Target, flagellar protein FlgN: MDAILTPVSIGELIDKITILQIKAERIDDAAKLANVRTELDGLLPLLQQQLQAQPALAALQQQLKAINERMWDIQDQLRDKEAAQVFDDAFIQLARGVYGTNGERVQVKNEINRLAGSALVEEKQYQGE

Starting minibinder: GPLSPGEARRERRLLFKILMFAARILTPADEPGAFEKYVNIFMQALGIPKEEAEEIVREFRNEPFDLSFVR

Predicted structure:
């Protein structure tokens, strides 16, 4: 099935790619893994294009992946607490972890968008001169 | 030092908002009513009036929190 092309920010693109990379590393179900790899393969050419235009995005991609790995681990721990019906201080700390980690995620996505926009602005200046 | 009544209220509201992030993770978007169950539980636990809880939930829904990796 071909993907439907929709307008997304570069920050959303890279965020989605890091999540697919994490899923590819952690999912055991063969059918789910095949779907993840298919979707990732469809997006990688767009990533390569962005990295050619702005190589500094590579470090931000690595940062965003690490942030999403932490978010994945916190989510698993929250689910363990919920399954046990234990809403103690540790549960509160996990919830604070989600809030803080998501704040870091938003900050990195915003920086990705800023750098991708800087590359776009530079290209427009070149064309207009 | 001890929190003033206004500061204590702001801290309870912040904690409630933080708990909405946890509630969202624990309840996938396609399960009707499940998220609202946690809203009610946490609202009552923190003593948040219903009208304020509804306001905070609206603010939370406007937060950039992409859940594509939930599960």
């Amino acid at each position: 099935m071909d993907a439907i092309l929709t307008p997304v920010s570069i920050g959303e693109l890279i965020d989605k790619i890091t999540i697919l990379q994490i899923k590819a590393e952690r999912i055991d179900d063969a059918a789910k893994l095949a779907n993840v790899r298919t979707e990732l393969d469809g997006l990688l050419p767009l990533l390569q294009q962005q990295l050619q235009a702005q190589p500094a995005l590579a470090a931000l991609q690595q940062q965003l992946k690490a942030i999403n790995e932490r978010m994945w681990d916190i989510q698993d721990q929250l689910r363990d607490k919920e399954a046990a019906q234990v809403f103690d201080d540790a549960f509160i700390q996990l919830a604070r972890g989600v809030y803080g980690t998501n704040g870091e995620r938003v900050q990195v996505k915003n920086e990705i968008n800023r750098l991708a926009g800087s590359a776009l602005v530079e290209e427009k200046q070149y064309q207009g001169e | 030092g001890p929190l003033s009544p206004g500061e204590a209220r702001r801290e309870r509201r912040l904690l409630f908002k933080i708990l909405m992030f946890a509630a969202r993770i624990l309840t996938p978007a396609d399960e009707p009513g499940a998220f609202e169950k946690y809203v009610n539980i946490f609202m009552q636990a923190l003593g948040i009036p219903k009208e304020e809880a509804e306001e905070i939930v609206r603010e939370f829904r406007n937060e950039p929190f992409d859940l594509s990796f939930v599960r």

All structures and binding changes below were predicted by computation, and none was confirmed by measurement.

## Mutant 1: L26H

Leu26, in the binder's first helix, lay against target Leu78, Arg79, Glu82 and Phe91. L26H left the predicted hold on the target far looser than the starting design's, and was dropped. No reliable pose emerged; a polar ring probably suited this largely greasy site poorly.

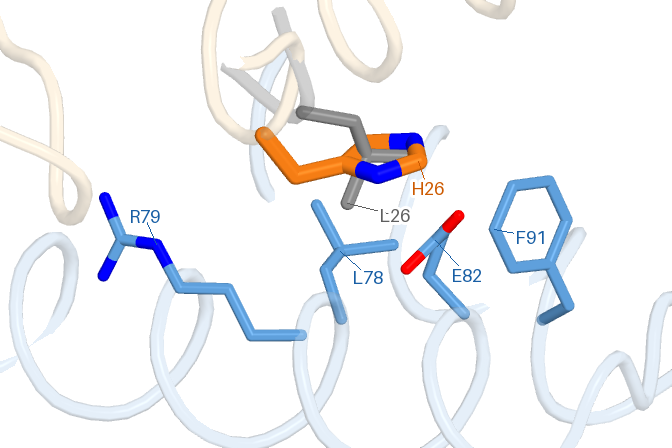
L26H laid onto the earlier pose beside target Leu78, Arg79, Glu82 and Phe91, with the old side chain gray, the new one orange and target residues blue. In every panel, a dashed line is a polar contact in that particular model; the text goes by what most predictions agree on, which may be fewer bonds.

## Mutant 2: A22F

One turn away, binder Ala22 touched target Leu78 and Ala95. A22F was a major setback for predicted binding and was discarded. The binder could not be placed with confidence, suggesting too little room for a ring.

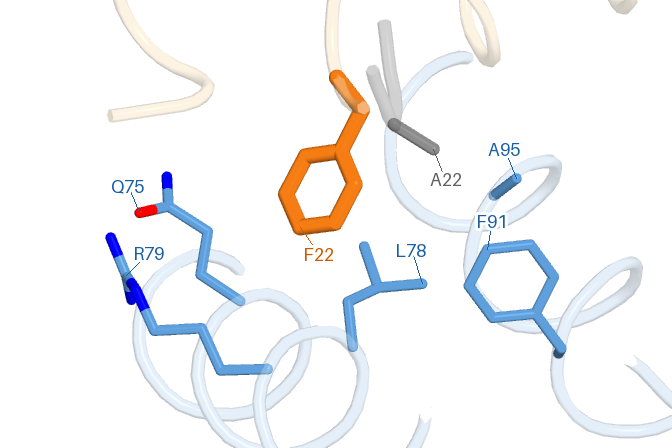
A22F with target Gln75, Leu78, Arg79, Phe91 and Ala95.

## Mutant 3: R9E

Arg9, early in the binder's first helix, made no lasting target contact. Swapping in R9E was predicted to give an about equally good binder, so the starting design stayed. Glu9 was also clear of the target, which may explain why reversing the charge mattered little.

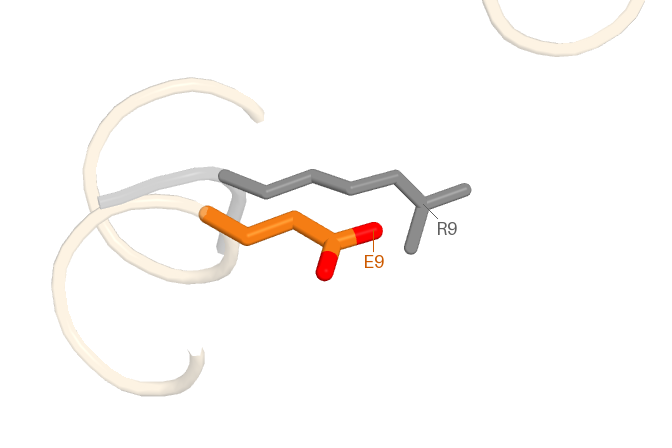
R9E, with no target residue near enough to draw.

## Mutant 4: I25V

Binder Ile25 rested on target Gln75, Leu78 and Val98. In the I25V mutant, the modelled bond with the target was stronger, making it the best design so far. Valine kept the same partners, and binder Phe69 gained contact with target Trp72. Losing a methyl group may have let the binder settle more comfortably.

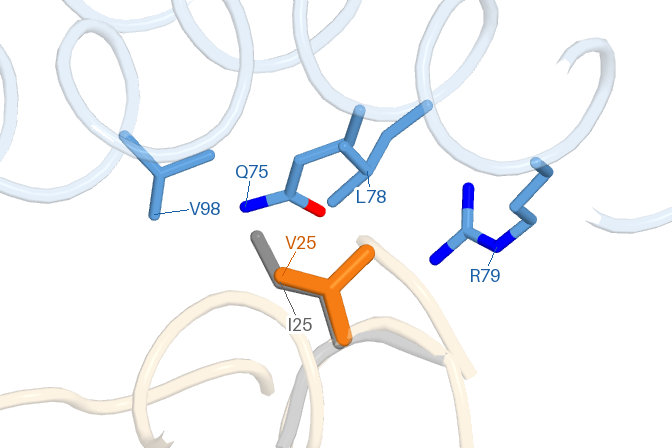
I25V with target Gln75, Leu78, Arg79 and Val98.

## Mutant 5: R9E, L14K, F21V

In the binder's first helix, Arg9 had no steady partner, Leu14 grazed target Tyr99, and Phe21 lay on target Val98 and Tyr99. The model suggested that these substitutions left affinity higher, and all three were carried forward with I25V.

Glu9 and Lys14 stayed off the target, while Val21 kept only Tyr99. The pose shifted: in the binder's second helix, Asn40 gained a hydrogen bond to target Gln85, and Ile41 reached target Phe87 and Phe91. Less bulk at position 21 may have allowed this, but no substitution could be credited individually.

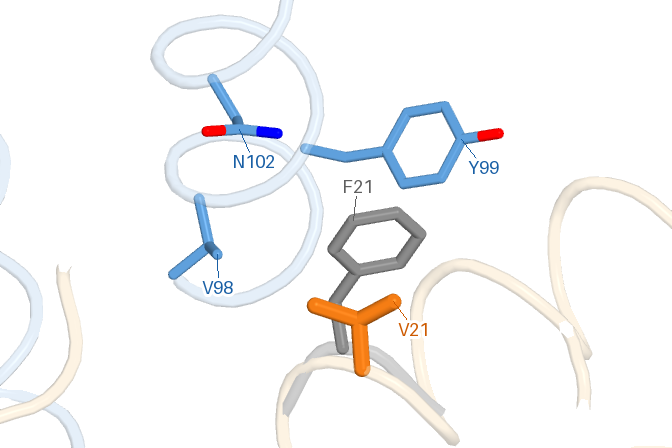
F21V with target Val98, Tyr99 and Asn102.

## Mutant 6: L15F, L26M, R71Y

Binder Leu15 brushed target Ile92 and Arg96, and Leu26 occupied its site by target Leu78. The binder's terminal Arg71 lay on target Trp72, bonded to Gln75 through the backbone and formed a salt bridge with Asp76, close to the like-charged Arg79. With these substitutions, predicted binding was about the same as for the best design so far, and none was kept.

Phe15 packed more fully, Met26 retained most of leucine's partners, and Tyr71 hydrogen-bonded to target Asp76 and Arg79. The lost salt bridge and contacts lost elsewhere may have offset these gains.

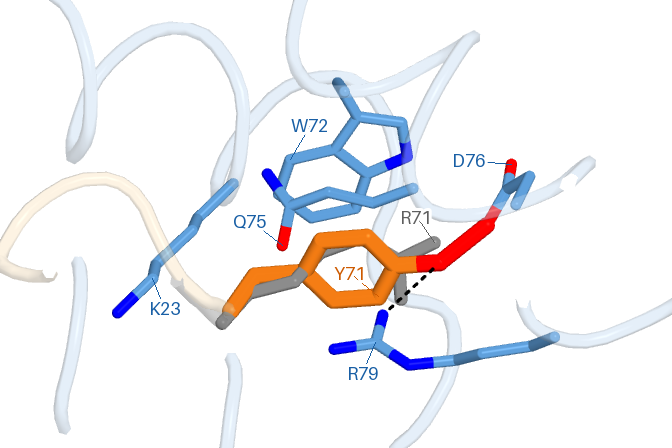
R71Y with target Lys23, Trp72, Gln75, Asp76 and Arg79.

## Mutant 7: I18A, R24M, R71Q

Binder Ile18 sat against target Ala95, Arg96 and Tyr99, Arg24 had no steady partner, and Arg71 held target Trp72, Gln75 and Asp76. The substitutions left the predicted hold much looser and were dropped. Ala18 kept the same neighbors with less surface, Met24 stayed free, and Gln71 only skimmed target Lys23. Thinner packing and the lost terminal contacts could both have contributed.

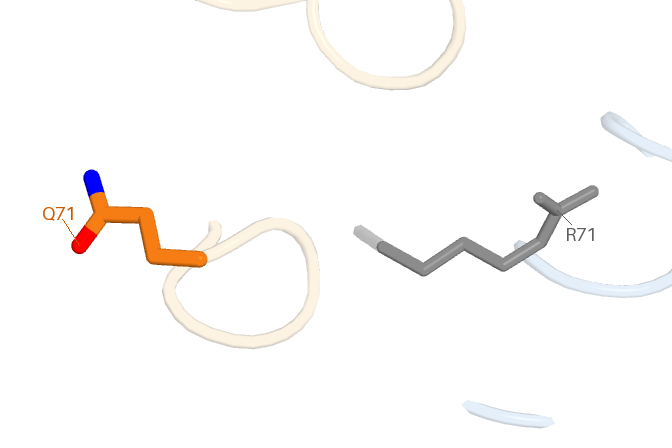
R71Q, with the old binder laid onto the new pose and no target residue near enough to draw.

## Mutant 8: V25I, N40Q, D66G

Binder Val25 touched target Gln75, Asn40 hydrogen-bonded to target Gln85, and Asp66, in the tail loop, formed salt bridges with target Arg105 and Lys109. Together, the substitutions were roughly neutral for predicted binding and were not adopted. Ile25 reached target Val98, Gln40 lost the hydrogen bond, and Gly66 traded the salt bridges for a backbone bond to target Asn102. Gains and losses possibly balanced.

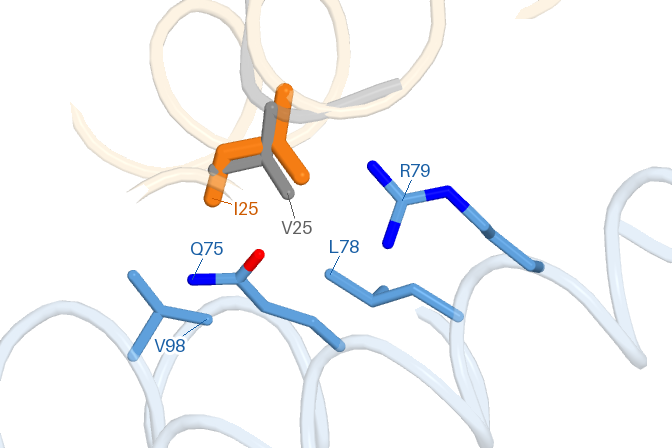
V25I with target Gln75, Leu78, Arg79 and Val98.

## Mutant 9: L26V

Binder Leu26 still contacted target Leu78, Arg79, Glu82 and Phe91. Swapping in L26V was expected to give a similarly good binder, so leucine stayed. Valine fell short of Phe91, but binder Ala22 picked up that contact, perhaps compensating.

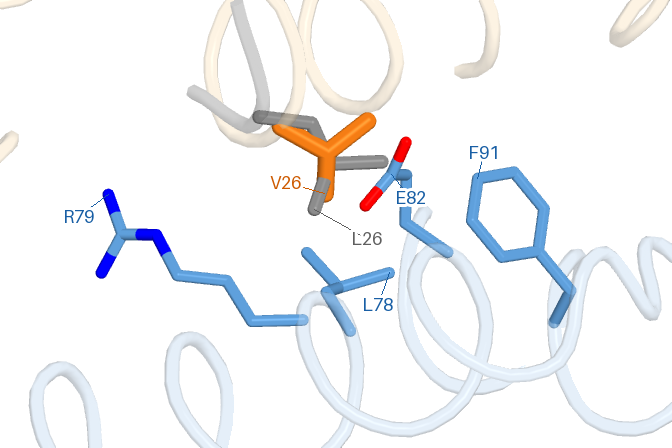
L26V with target Leu78, Arg79, Glu82 and Phe91.

## Mutant 10: L15K, L26A, I41P

Binder Leu15 skimmed target Ile92 and Arg96, Leu26 filled its usual site, and Ile41 lay on target Phe87 and Phe91. In this mutant, the modelled bond was far weaker than in the best design so far, which stood. Lys15 put a positive charge near Arg96, Ala26 kept only target Leu78 and Glu82, and Pro41 lost both aromatic partners. Repulsion, lost packing and a proline-distorted helix were all plausible causes.

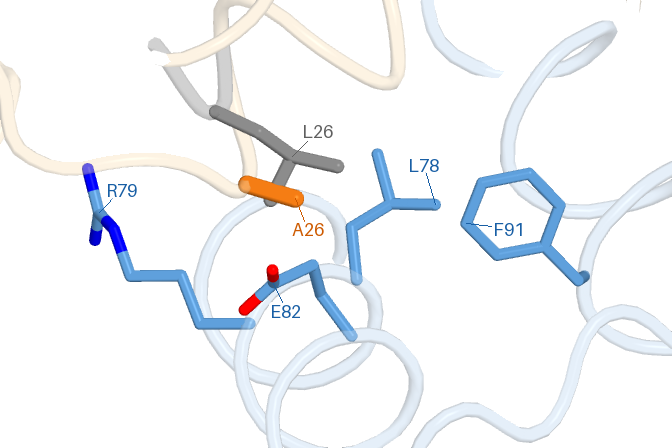
L26A with target Leu78, Arg79, Glu82 and Phe91.

## Mutant 11: L19I

Leu19, in the binder's first helix, touched target Phe91. The model suggested that L19I left affinity about where it was, and it was not kept. Isoleucine met target Ile92 instead while binder Ala22 reached Phe91, apparently an even exchange of hydrophobic contacts.

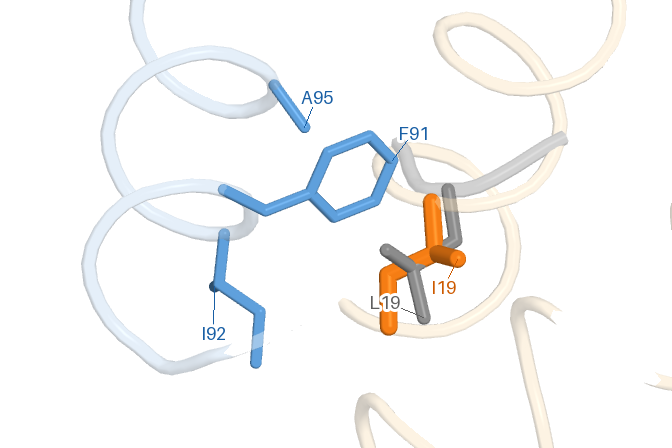
L19I with target Phe91, Ile92 and Ala95.

## Mutant 12: F16Y

Binder Phe16 had no stable contact with the target. With F16Y in place, predicted binding was essentially unchanged, and phenylalanine was retained. Tyrosine also stayed off the target, so its hydroxyl presumably had little to affect.

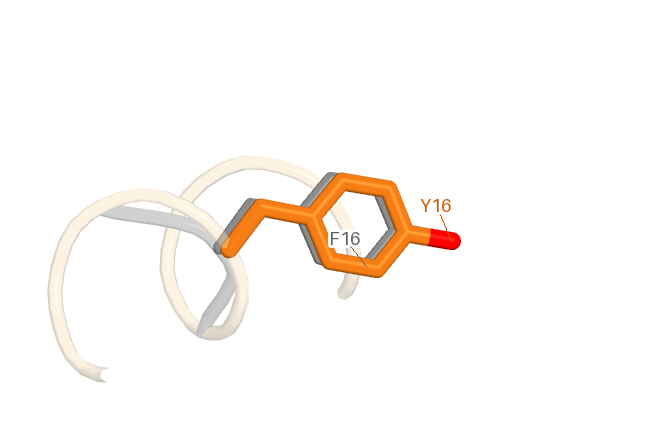
F16Y, with no target residue near enough to draw.

## Mutant 13: I18R, A22W, A45P

Binder Ile18 contacted target Ala95, Arg96 and Tyr99, Ala22 met target Leu78 and Ala95, and Ala45, in the second helix, touched target Ile92. The substitutions greatly loosened the predicted hold and were discarded. No dependable pose was found. Tryptophan probably crowded the site as A22F seemed to, though arginine beside Arg96 or proline within a helix could also have hurt.

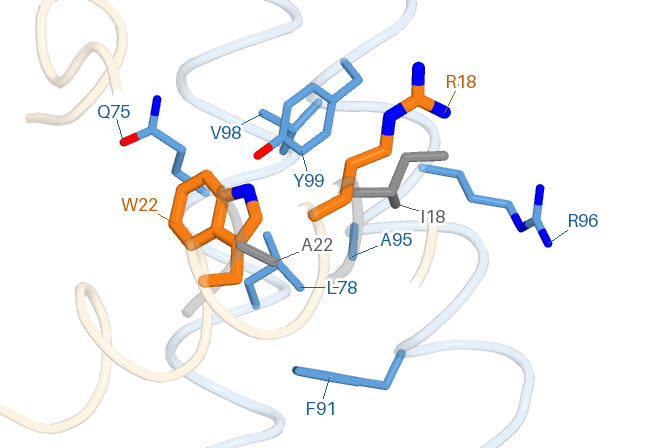
A22W and I18R with target Leu78, Phe91, Ala95, Arg96 and Tyr99 among the residues drawn.

## Mutant 14: N40F, F69D, R71E

Binder Asn40 bonded to target Gln85, Phe69 nestled among target Met71, Gln75, Val98, Asn102 and Arg105, and Arg71 paired with target Asp76. This combination was a large setback for predicted binding and was dropped. The pose moved, Phe40 and Glu71 had no steady partners, and Asp69 only grazed target Ile19. Replacing a well-packed ring with a charge was likely costly, though its effect was not isolated.

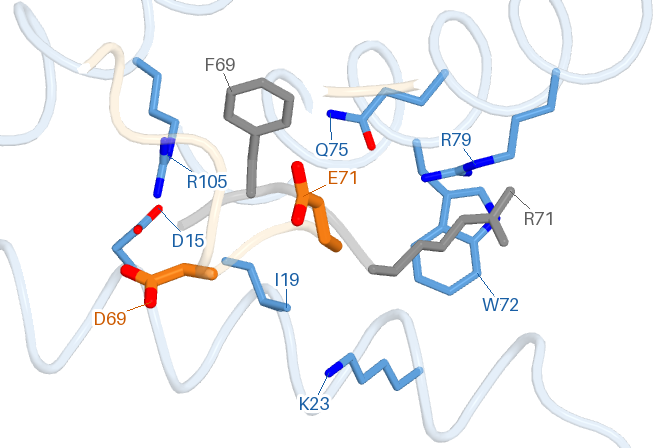
F69D and R71E with target Ile19, Trp72, Gln75, Arg79 and Arg105 among the residues drawn.

## Mutant 15: L15Y, L26Y, Q44H

Binder Leu15 lightly touched target Ile92 and Arg96, Leu26 sat by target Leu78, and Gln44 rested on target Phe87. Swapping in these residues was predicted to give a much weaker binder, and none was kept. All three retained their partners, and Tyr26 added a hydrogen bond to Leu78's backbone. Binder Leu19 and Ala45 lost contacts, but the contacts did not clearly explain so large a drop.

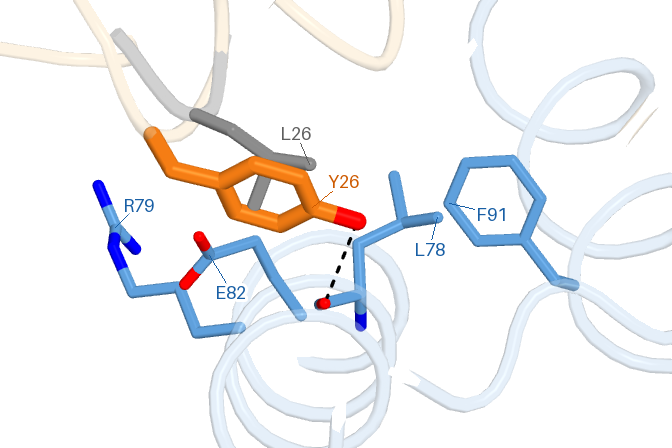
L26Y with target Leu78, Arg79, Glu82 and Phe91.

## Mutant 16: N40T

Binder Asn40 hydrogen-bonded to target Gln85. In the N40T mutant, the modelled bond with the target was far weaker, so asparagine stayed. Threonine made no steady contact, and binder Ile41, Gln44 and Ala45 each lost a partner. Since mutant 8 lost the same hydrogen bond without a net cost, the wider loosening of the second helix may have mattered more.

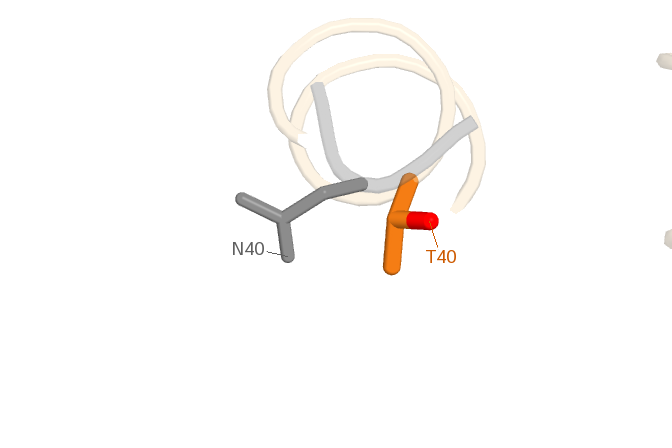
N40T, with the old binder laid onto the new pose and no target residue near enough to draw.

## The final design and what the predictions favored

Mutant 5 was the best overall, carrying R9E, L14K, F21V and I25V. It had a confidently modelled interface and was predicted to bind far better than the start.

Final design: GPLSPGEAERERRKLFKILMVAARVLTPADEPGAFEKYVNIFMQALGIPKEEAEEIVREFRNEPFDLSFVR

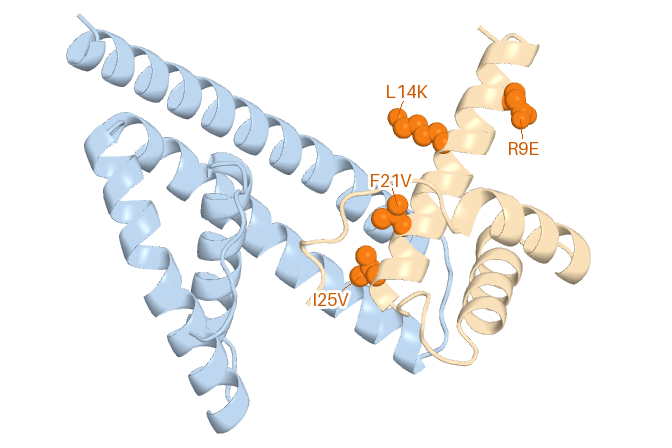
The final complex, with the target pale blue, the binder pale orange and side chains that differ from the start as orange spheres.

The predictions favored compact hydrophobic side chains on the binder's first helix: Ile18 against target Ala95, Arg96 and Tyr99, a small Ala22 against Leu78 and Ala95, and valines at 21 and 25. Binder position 26 suited leucine or valine, or methionine in combination, while histidine fared badly, as did combinations containing alanine or tyrosine there.

On the second helix, they favored Asn40 by target Gln85 and a hydrophobic Ile41 on target Phe87 and Phe91. In the tail, aromatic Phe69 and Arg71 carried many contacts, although a combination with Tyr71 was tolerated, as was one lacking Asp66's salt bridges.

The predictions argued against large rings at binder position 22 and threonine at 40. On the weaker evidence of combined substitutions, they also discouraged helical prolines, positive charges beside target Arg96, and acidic residues at binder positions 69 and 71.